Working through changes to an antibody Fv against a YggL family protein

The target is a YggL family protein: MYAPNKQRSRRLRKKLHIGEFQEMGFEFEAELEAPTELKVQESLVDAFLSEVVEPRSLTFGGWITGGFIASYGPGFVSEKDREAINEWLVRRPELKNIHVGSLVDAWYPPSRD

The starting Fv, with VH and VL each numbered sequentially: VH: EVQLQQSGAELVKPGASVKLSCTASGFDFSDSTMHWVKQRPEKGLEWIGRIIVEHSYTKYDPKFQDKATITADTSSNTAYLQLSSLTSEDTAVYYCAGQYGPLLLYWGQGTTLTVSS VL: DIQMTQSPASLSASVGETVTITCRASGNVGVFVAWYQQKQGKSPQLLVYNVPFLVDGVPSRFSGSGSGTQYSLKINSLQPEDFGSYYCQHHLFGLYTFGGGTKLEIK

Co-folded model of the target and the binder:
């Protein structure tokens, strides 16, 4: 029916971001509680980075109102990381309606919507 | 100064594929989020999707999920939009835009794509 | 999918007049509404973000307002350089959606 999976070299797996080189992460979304100037949002991003993202060896792309979190350096993103991000976001009086997504492959996400 | 320089106009036949480019300067491309927007005169602006460059993480409007593929190459500071199975409905101007905060603040000059039999 | 219904599709006004362009969302988009201006043959430019805030350098004769599902862009004392197309836009849940646009012609 289907051909067996081919064994790929380590170099090819690294170039394609598969196997042990897979990059996993999760998205989040948040709403601003009130109209908020960009400078205030920038300060909130700085706090987000310094208080939860960087201490957990994570990286963040996007904005405080929505983005993608992945591992910085060796290691994998864990459920505890998702919980920490969620807890930090929900405690912010500046934010509401927090949604933290499931772990996904950053390079080869499943088809959706 | 932030600049987004897009590739030149394209004239292609129905059924083909095309890959449009957008080269960024004046900011850290690898830490950026890049967007693509379609404009036909009678349809206004339509958001296609975006890529969070550092993680190559994409999201698309459902209308474009099977039409468009967004990629980025950090070595050349270039984002790409590939469009497949072209039809006359794909004839449009295509813009790249750079995200600042949650906003589409920086725009390229647009690339005209004409799909003609 | 939250759609943005923009009205009017076109309008004409004289220099010095005040005009209002409206945008209705099919669901609550909160403060995540922005307004763009596009002059003939040019790329869009962001004018207003997160409802009332002006981008630096945008004249104070522009103002945004609204909440929930109803949003407006008001342009006081129209100037010749204000003609062009205007688009509302939301970005809720990581999806960006534009309104259908309003073409503003100056008499």
């Amino acid at each position: 029916m289907y051909a067996p999976n081919k064994q790929r070299s380590r170099r090819l797996r690294k170039k394609l971001h598969i196997g042990e080189f897979q990059e996993m992460g999760f998205e989040f979304e948040a709403e601003l509680e009130a109209p908020t100037e960009l400078k205030v949002q920038e300060s909130l991003v700085d706090a987000f980075l310094s208080e939860v993202v960087e201490p957990r060896s994570l990286t963040f792309g996007g904005w405080i109102t929505g983005g993608f979190i992945a591992s910085y350096g060796p290691g994998f993103v864990s459920e505890k990381d998702r919980e920490a991000i969620n807890e930090w976001l929900v405690r912010r009086p500046e934010l509401k309606n927090i949604h933290v997504g499931s772990l996904v492959d950053a390079w080869y996400p499943p088809s959706r919507d | 100064e932030v600049q987004l320089q897009q590739s030149g106009a394209e004239l292609v036949k129905p059924g083909a594929s095309v890959k449009l480019s957008c080269t960024a300067s004046g900011f850290d491309f690898s830490d950026s989020t890049m967007h693509w927007v379609k404009q036909r005169p009678e349809k206004g602006l339509e958001w296609i999707g975006r890529i969070i460059v550092e993680h190559s993480y994409t999201k698309y409007d459902p209308k474009f999920q099977d039409k468009a593929t967004i990629t980025a190459d950090t070595s050349s500071n270039t984002a790409y939009l590939q469009l497949s199975s072209l039809t006359s409905e794909d004839t449009a101007v295509y813009y790249c835009a750079g995200q600042y905060g949650p906003l589409l603040l920086y725009w390229g000059q647009g690339t005209t794509l004409t799909v003609s039999s | 999918d939250i759609q943005m219904t923009q009205s009017p599709a076109s309008l004409s006004a004289s220099v010095g007049e005040t005009v209002t362009i409206t945008c209705r969302a099919s669901g609550n988009v909160g403060v995540f509404v922005a307004w763009y201006q596009q002059k003939q043959g040019k790329s869009p430019q962001l004018l207003v973000y997160n409802v009332p805030f002006l981008v630096d350098g945008v004249p104070s004769r522009f103002s945004g307002s609204g909440s929930g599902t109803q949003y407006s862009l008001k342009i006081n004392s129209l100037q010749p350089e204000d003609f062009g197309s205007y688009y509302c836009q939301h970005h809720l849940f990581g999806l960006y959606t534009f309104g259908g646009g309003t073409k503003l012609e100056i008499k």

All structures, gains, losses and neutral effects described here are computational estimates, not measurements.

Problem: Does VH P102N strengthen the binder's predicted hold on the target?

Solution: No, predicted binding gets far weaker. In CDR-H3, VH Pro102 rests against target Trp63, whereas the asparagine variant cannot be placed reliably. Proline stiffens a loop and offers a nonpolar face to aromatic rings, and a polar amide probably replaces neither function. The starting design remains the running best.

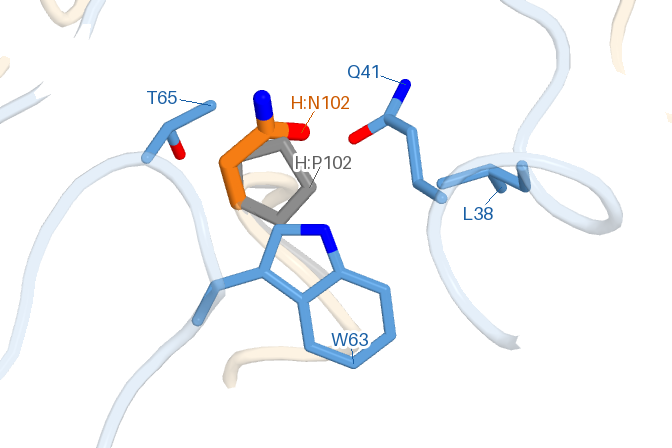
VH P102N, overlaid on the earlier pose near target Trp63 and Leu38, with the old side chain gray, the new one orange and target residues blue. These views use one predicted model apiece and draw its polar contacts as dashes; the text goes by what most predictions agree on, which may be fewer bonds.

Problem: Would you expect VH I52L + Y57K to help this binder engage the target?

Solution: No, it is expected to hinder engagement severely and is dropped. Both original CDR-H2 residues lie against target Phe68. VH Ile52 also meets target Gly61, and VH Tyr57 hydrogen-bonds to target Glu27. Lysine might seem a good partner for glutamate, but no dependable complex emerges. Disturbed packing around Phe68 is plausible, though neither change is isolated.

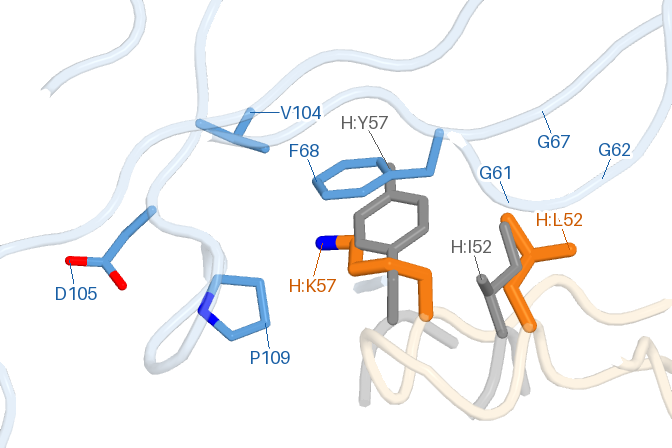
VH I52L + Y57K beside target Gly61, Gly67 and Phe68.

Problem: Does VH S56G + P102N do anything to predicted binding at all?

Solution: Yes, it weakens it greatly in the model, and the running best stands. VH Ser56 in CDR-H2 originally touches target Trp107, and the variant's contacts are uncertain. Removing the proline beside target Trp63 is already very costly alone, so this step says little about glycine.

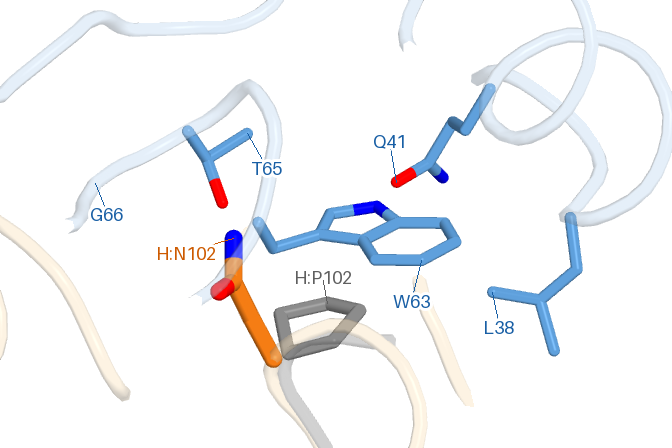
VH P102N, overlaid on the earlier pose near target Trp63, Thr65 and Gly66.

Problem: Evaluate VH K59S + VL G94T: is the predicted binder better, worse or equivalent?

Solution: A much worse binder is predicted, so neither change is kept. VH Lys59 in CDR-H2 forms salt bridges with target Glu27 and Glu29, while the backbone of VL Gly94 in CDR-L3 hydrogen-bonds to Glu29. The variant has no trustworthy placement. Losing the positive charge beside this acidic strand could be responsible, as could straining the loop with a branched threonine.

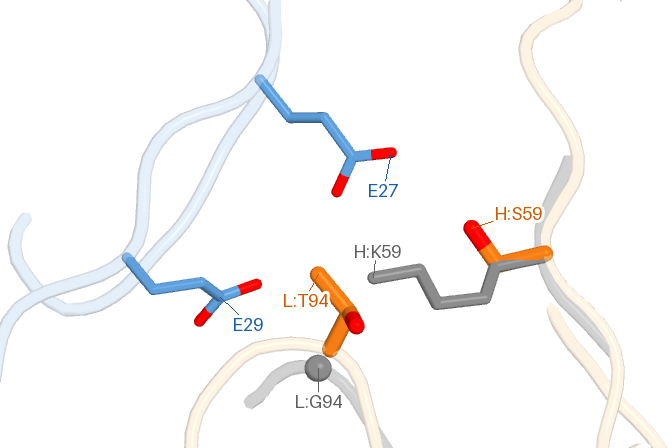
VH K59S + VL G94T, overlaid on the earlier pose beside target Glu27 and Glu29.

Problem: If we make VH S56G alone, do we lose predicted affinity?

Solution: No, predicted affinity is roughly kept. Serine's packing on target Trp107 gives way to glancing contact with target Ala106 and Trp107, while VH His55 picks up target Phe60. The serine side chain seems dispensable, which points to P102N as the trouble in the earlier pair. With no clear gain, the running best keeps serine.

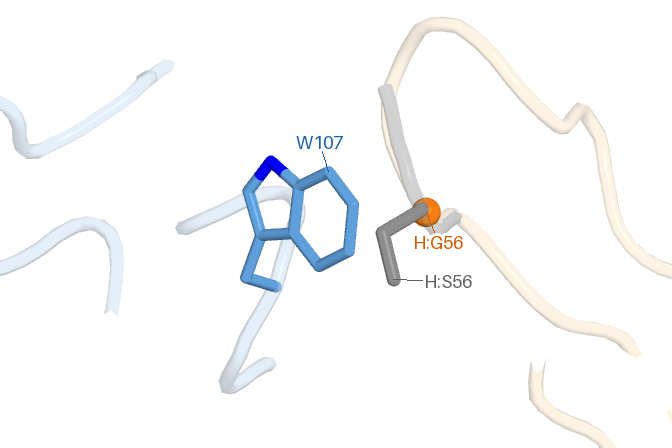
VH S56G beside target Trp107.

Problem: Does VH T33K + VL F53L strengthen the modelled hold on the target?

Solution: No, modelled binding gets far weaker, and the pair is set aside. VH Thr33 in CDR-H1 only grazes target Gly62, whereas VL Phe53 in CDR-L2 covers target Pro35, Thr36 and Glu37. The new arrangement is unresolved. Lysine may be too long for its site, or leucine may cover that loop less well than a flat ring.

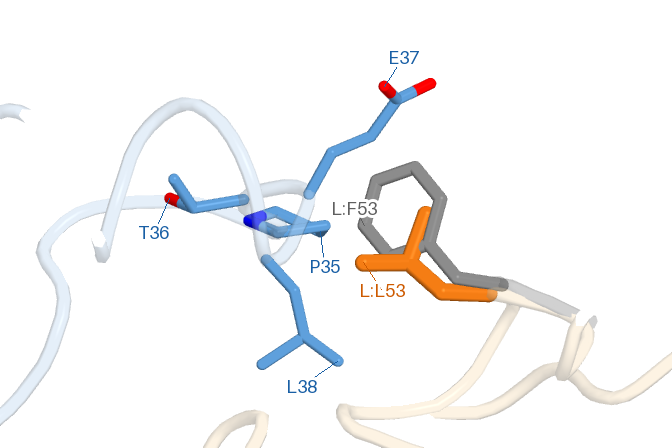
VL F53L, overlaid on the earlier pose along target Pro35, Thr36 and Glu37.

Problem: Would you expect VH G101R + P102R to help engagement?

Solution: No, it is predicted to hinder it greatly and is not kept. In CDR-H3, VH Gly101 brushes target Leu38 and Trp63, next to the proline that rests on Trp63. With arginines, the model finds no convincing fit. Although the target has many acidic residues, this patch is hydrophobic and probably accommodates bulky charges poorly.

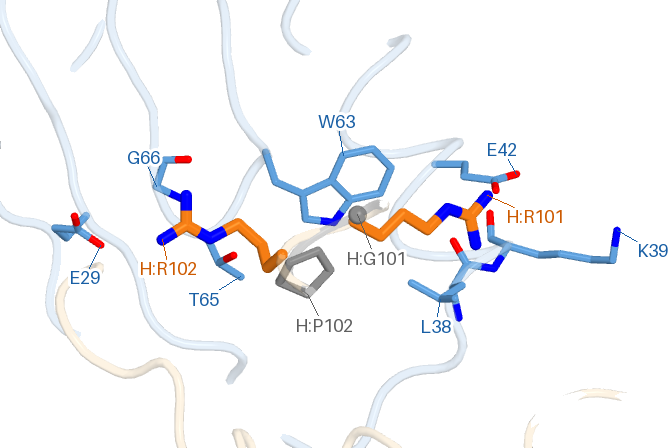
VH G101R + P102R, overlaid on the earlier pose near target Leu38, Glu42 and Trp63.

Problem: Does VH Y100F do anything to computed binding at all?

Solution: Yes, computed binding weakens sharply, so tyrosine stays. VH Tyr100 in CDR-H3 leans on target Leu38 and hydrogen-bonds to Glu42 on the same helix. Phenylalanine lacks only the hydroxyl, yet the binding mode becomes uncertain. This suggests that the bond to Glu42 is an important anchor.

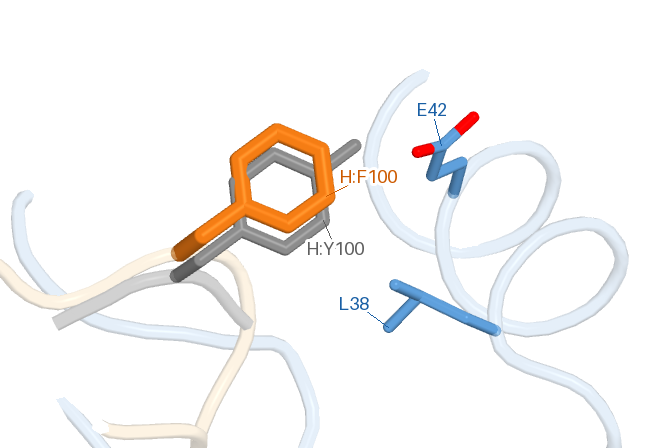
VH Y100F beside target Leu38 and Glu42.

Problem: Evaluate VL F53E + F93Y: better, worse or equivalent in the prediction?

Solution: It is predicted to bind far worse and is discarded. VL Phe53 lies along target Pro35 to Glu37, while VL Phe93 in CDR-L3 only skims target Glu29 and Glu31. The new contacts cannot be read reliably. A glutamate could sacrifice packing and repel Glu37, but the tyrosine may also contribute.

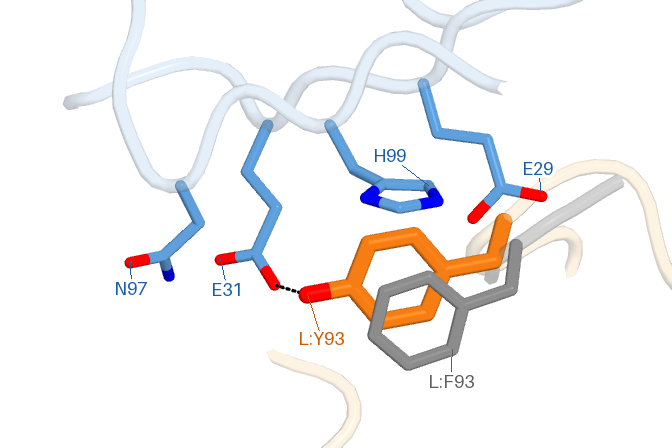
VL F93Y near target Glu29, Glu31 and His99.

Problem: If we make VH Q99M, do we lose modelled affinity?

Solution: Yes, modelled affinity falls steeply, and glutamine stays. VH Gln99 in CDR-H3 hardly reaches target Trp63, yet methionine leaves the complex poorly defined. The contacts do not explain so large a loss. Perhaps glutamine helps shape the loop.

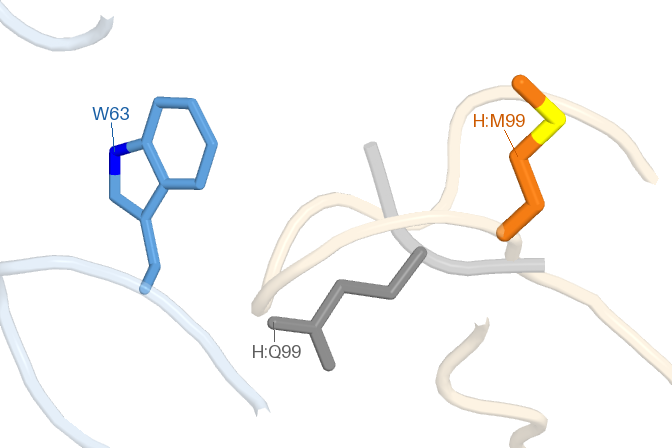
VH Q99M, overlaid on the earlier pose beside target Trp63.

Problem: Does VH Y57R + Q99L strengthen the predicted hold on the target?

Solution: No, predicted binding gets much weaker, leaving the running best unchanged. This step removes the tyrosine that meets target Glu27 and Phe68, along with the glutamine near target Trp63, and yields no reliable structure. Both positions feature in earlier losses, so either change could be responsible.

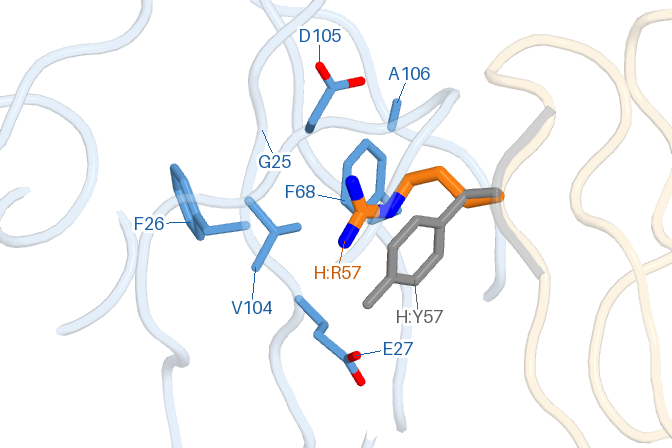
VH Y57R, overlaid on the earlier pose near target Glu27 and Phe68.

Problem: Would you expect VH H55T + VL Y49K to help the binder engage?

Solution: No, engagement is expected to suffer badly, and both changes are dropped. VH His55 in CDR-H2 hydrogen-bonds to target Thr59 and sits against target Phe68 and Ala70. The framework residue VL Tyr49 lies over target Glu37 and Leu38, bonding to the latter's backbone. The variant's placement is doubtful, possibly because neither replacement supplies a ring's broad surface.

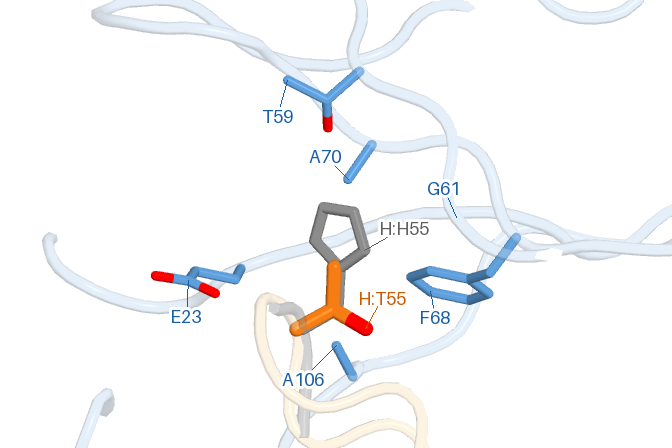
VH H55T, overlaid on the earlier pose near target Thr59, Phe68 and Ala70.

Problem: Does VL V31Q + Y49D do anything to predicted binding?

Solution: Yes, predicted binding weakens greatly, so the starting design is still the running best. VL Val31 in CDR-L1 nestles against target Leu32, Ala34 and Pro35, and no credible complex shows what replaces this. Glutamine may suit that nonpolar patch poorly, while aspartate removes the ring of VL Tyr49 and may repel target Glu37.

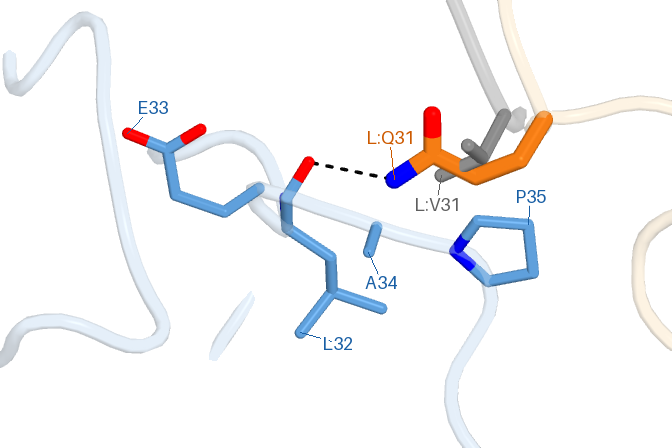
VL V31Q beside target Leu32, Ala34 and Pro35.

Problem: Evaluate VL F93S: is the predicted binder better, worse or equivalent?

Solution: A better binder is predicted, and it becomes the running best. Phenylalanine skims target Glu29 and Glu31, and serine skims only Glu29. Elsewhere, VH Glu54 gains packing against target Thr59, while VL Gly94 loses its backbone bond to Glu29. These contacts do not clearly explain the gain, but a small polar residue may suit this acidic edge better than an underused ring.

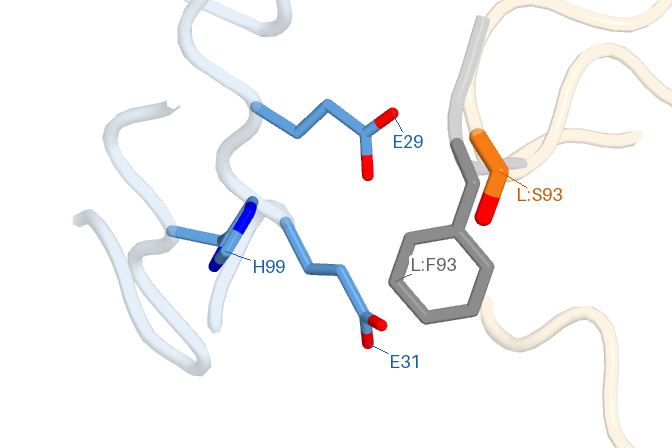
VL F93S near target Glu29, Glu31 and His99.

Problem: If we add VL F32I + P52E to the running best, do we lose predicted affinity?

Solution: No, we gain predicted affinity, and both changes carry forward. In CDR-L1, VL Ile32 keeps phenylalanine's contact with target Leu32 and Thr65 but gives up target Glu31. In CDR-L2, VL Glu52 meets target Pro35 as proline does. VL Asn50 shifts its hydrogen bond from target Gln41 to the backbone of target Thr36, and VH Glu54 loses its packing on target Thr59. The VL loops may settle more comfortably, though neither change can be credited alone.

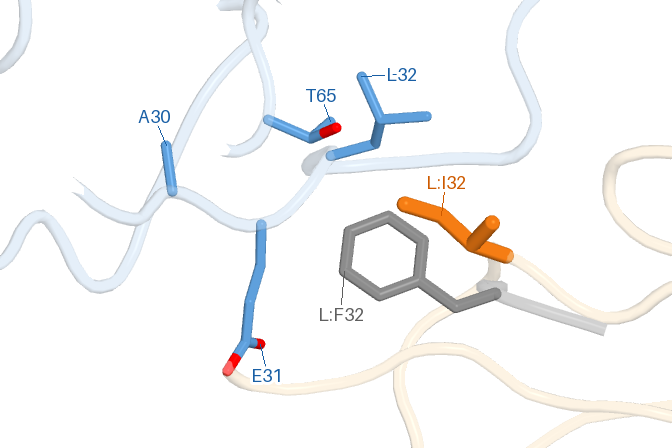
VL F32I beside target Glu31, Leu32 and Thr65.

Problem: Does adding VH E54K + H55F strengthen the modelled hold on the target?

Solution: Yes, it strengthens modelled binding and gives a new running best. In CDR-H2, VH Glu54 only brushes target Glu23, Thr59, Phe60 and Trp107, whereas lysine hydrogen-bonds to Thr59 and the Phe60 backbone. VH Phe55 loses histidine's bond to Thr59 but extends its packing from target Phe68 to Thr59, Phe60 and Ala70. The pair appears to divide the polar and nonpolar work, and removing a negative charge near Glu23 may also help.

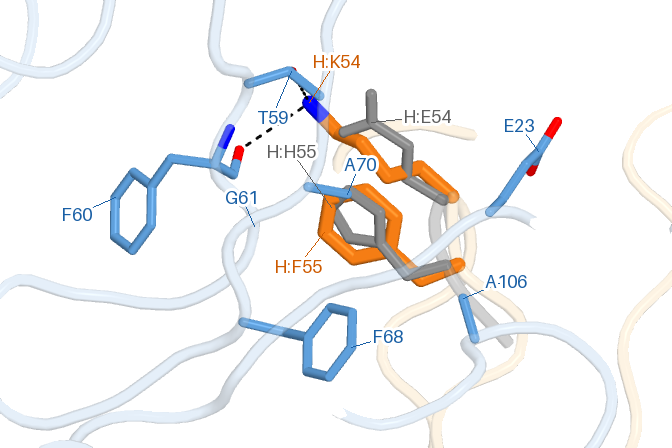
VH E54K + H55F beside target Thr59, Phe60, Phe68 and Ala70.

The overall best design carries VH E54K + H55F and VL F32I + P52E + F93S. It is predicted to bind far better than the start, with a confidently modelled interface in which the bond from VL Gly94 to target Glu29 is present again.

Its sequence is: VH: EVQLQQSGAELVKPGASVKLSCTASGFDFSDSTMHWVKQRPEKGLEWIGRIIVKFSYTKYDPKFQDKATITADTSSNTAYLQLSSLTSEDTAVYYCAGQYGPLLLYWGQGTTLTVSS VL: DIQMTQSPASLSASVGETVTITCRASGNVGVIVAWYQQKQGKSPQLLVYNVEFLVDGVPSRFSGSGSGTQYSLKINSLQPEDFGSYYCQHHLSGLYTFGGGTKLEIK

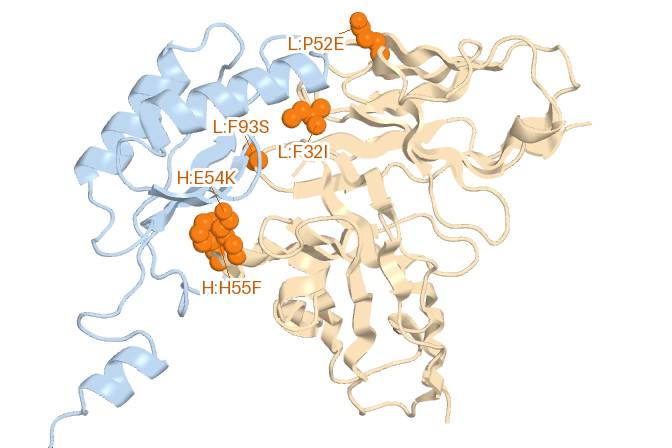
The whole final complex, with the target pale blue, the binder pale orange and side chains that differ from the start as orange spheres.

The predictions favor a binder that covers this target's nonpolar patches with rings and compact hydrophobic side chains. VH Ile52, Phe55 and Tyr57 cover the strands around target Gly61 and Phe68, VH Pro102 meets target Trp63, and VH Tyr100, VH Leu103 and VL Tyr49 surround target Leu38. VL Val31, Ile32 and Phe53 follow the target loop from Leu32 to Glu37.

They also favor well-placed polar partners: tyrosines at VH 100 and 57 for target Glu42 and Glu27, a positive charge at VH 59 for target Glu27 and Glu29, and a lysine donor at VH 54, alongside VH Phe55, for target Thr59 and Phe60. Near target Glu29, small residues at VL 93 and 94 appear to suit.

The clearest things to avoid, judging from single changes, are removing the VH Tyr100 hydroxyl, making VH Pro102 polar and making VH Gln99 hydrophobic. Paired changes argue more tentatively against arginines at VH 101 and 102, and against trading the rings at VH 57, VL 49 and VL 53 for charges, even where a nearby target glutamate makes a positive one look attractive.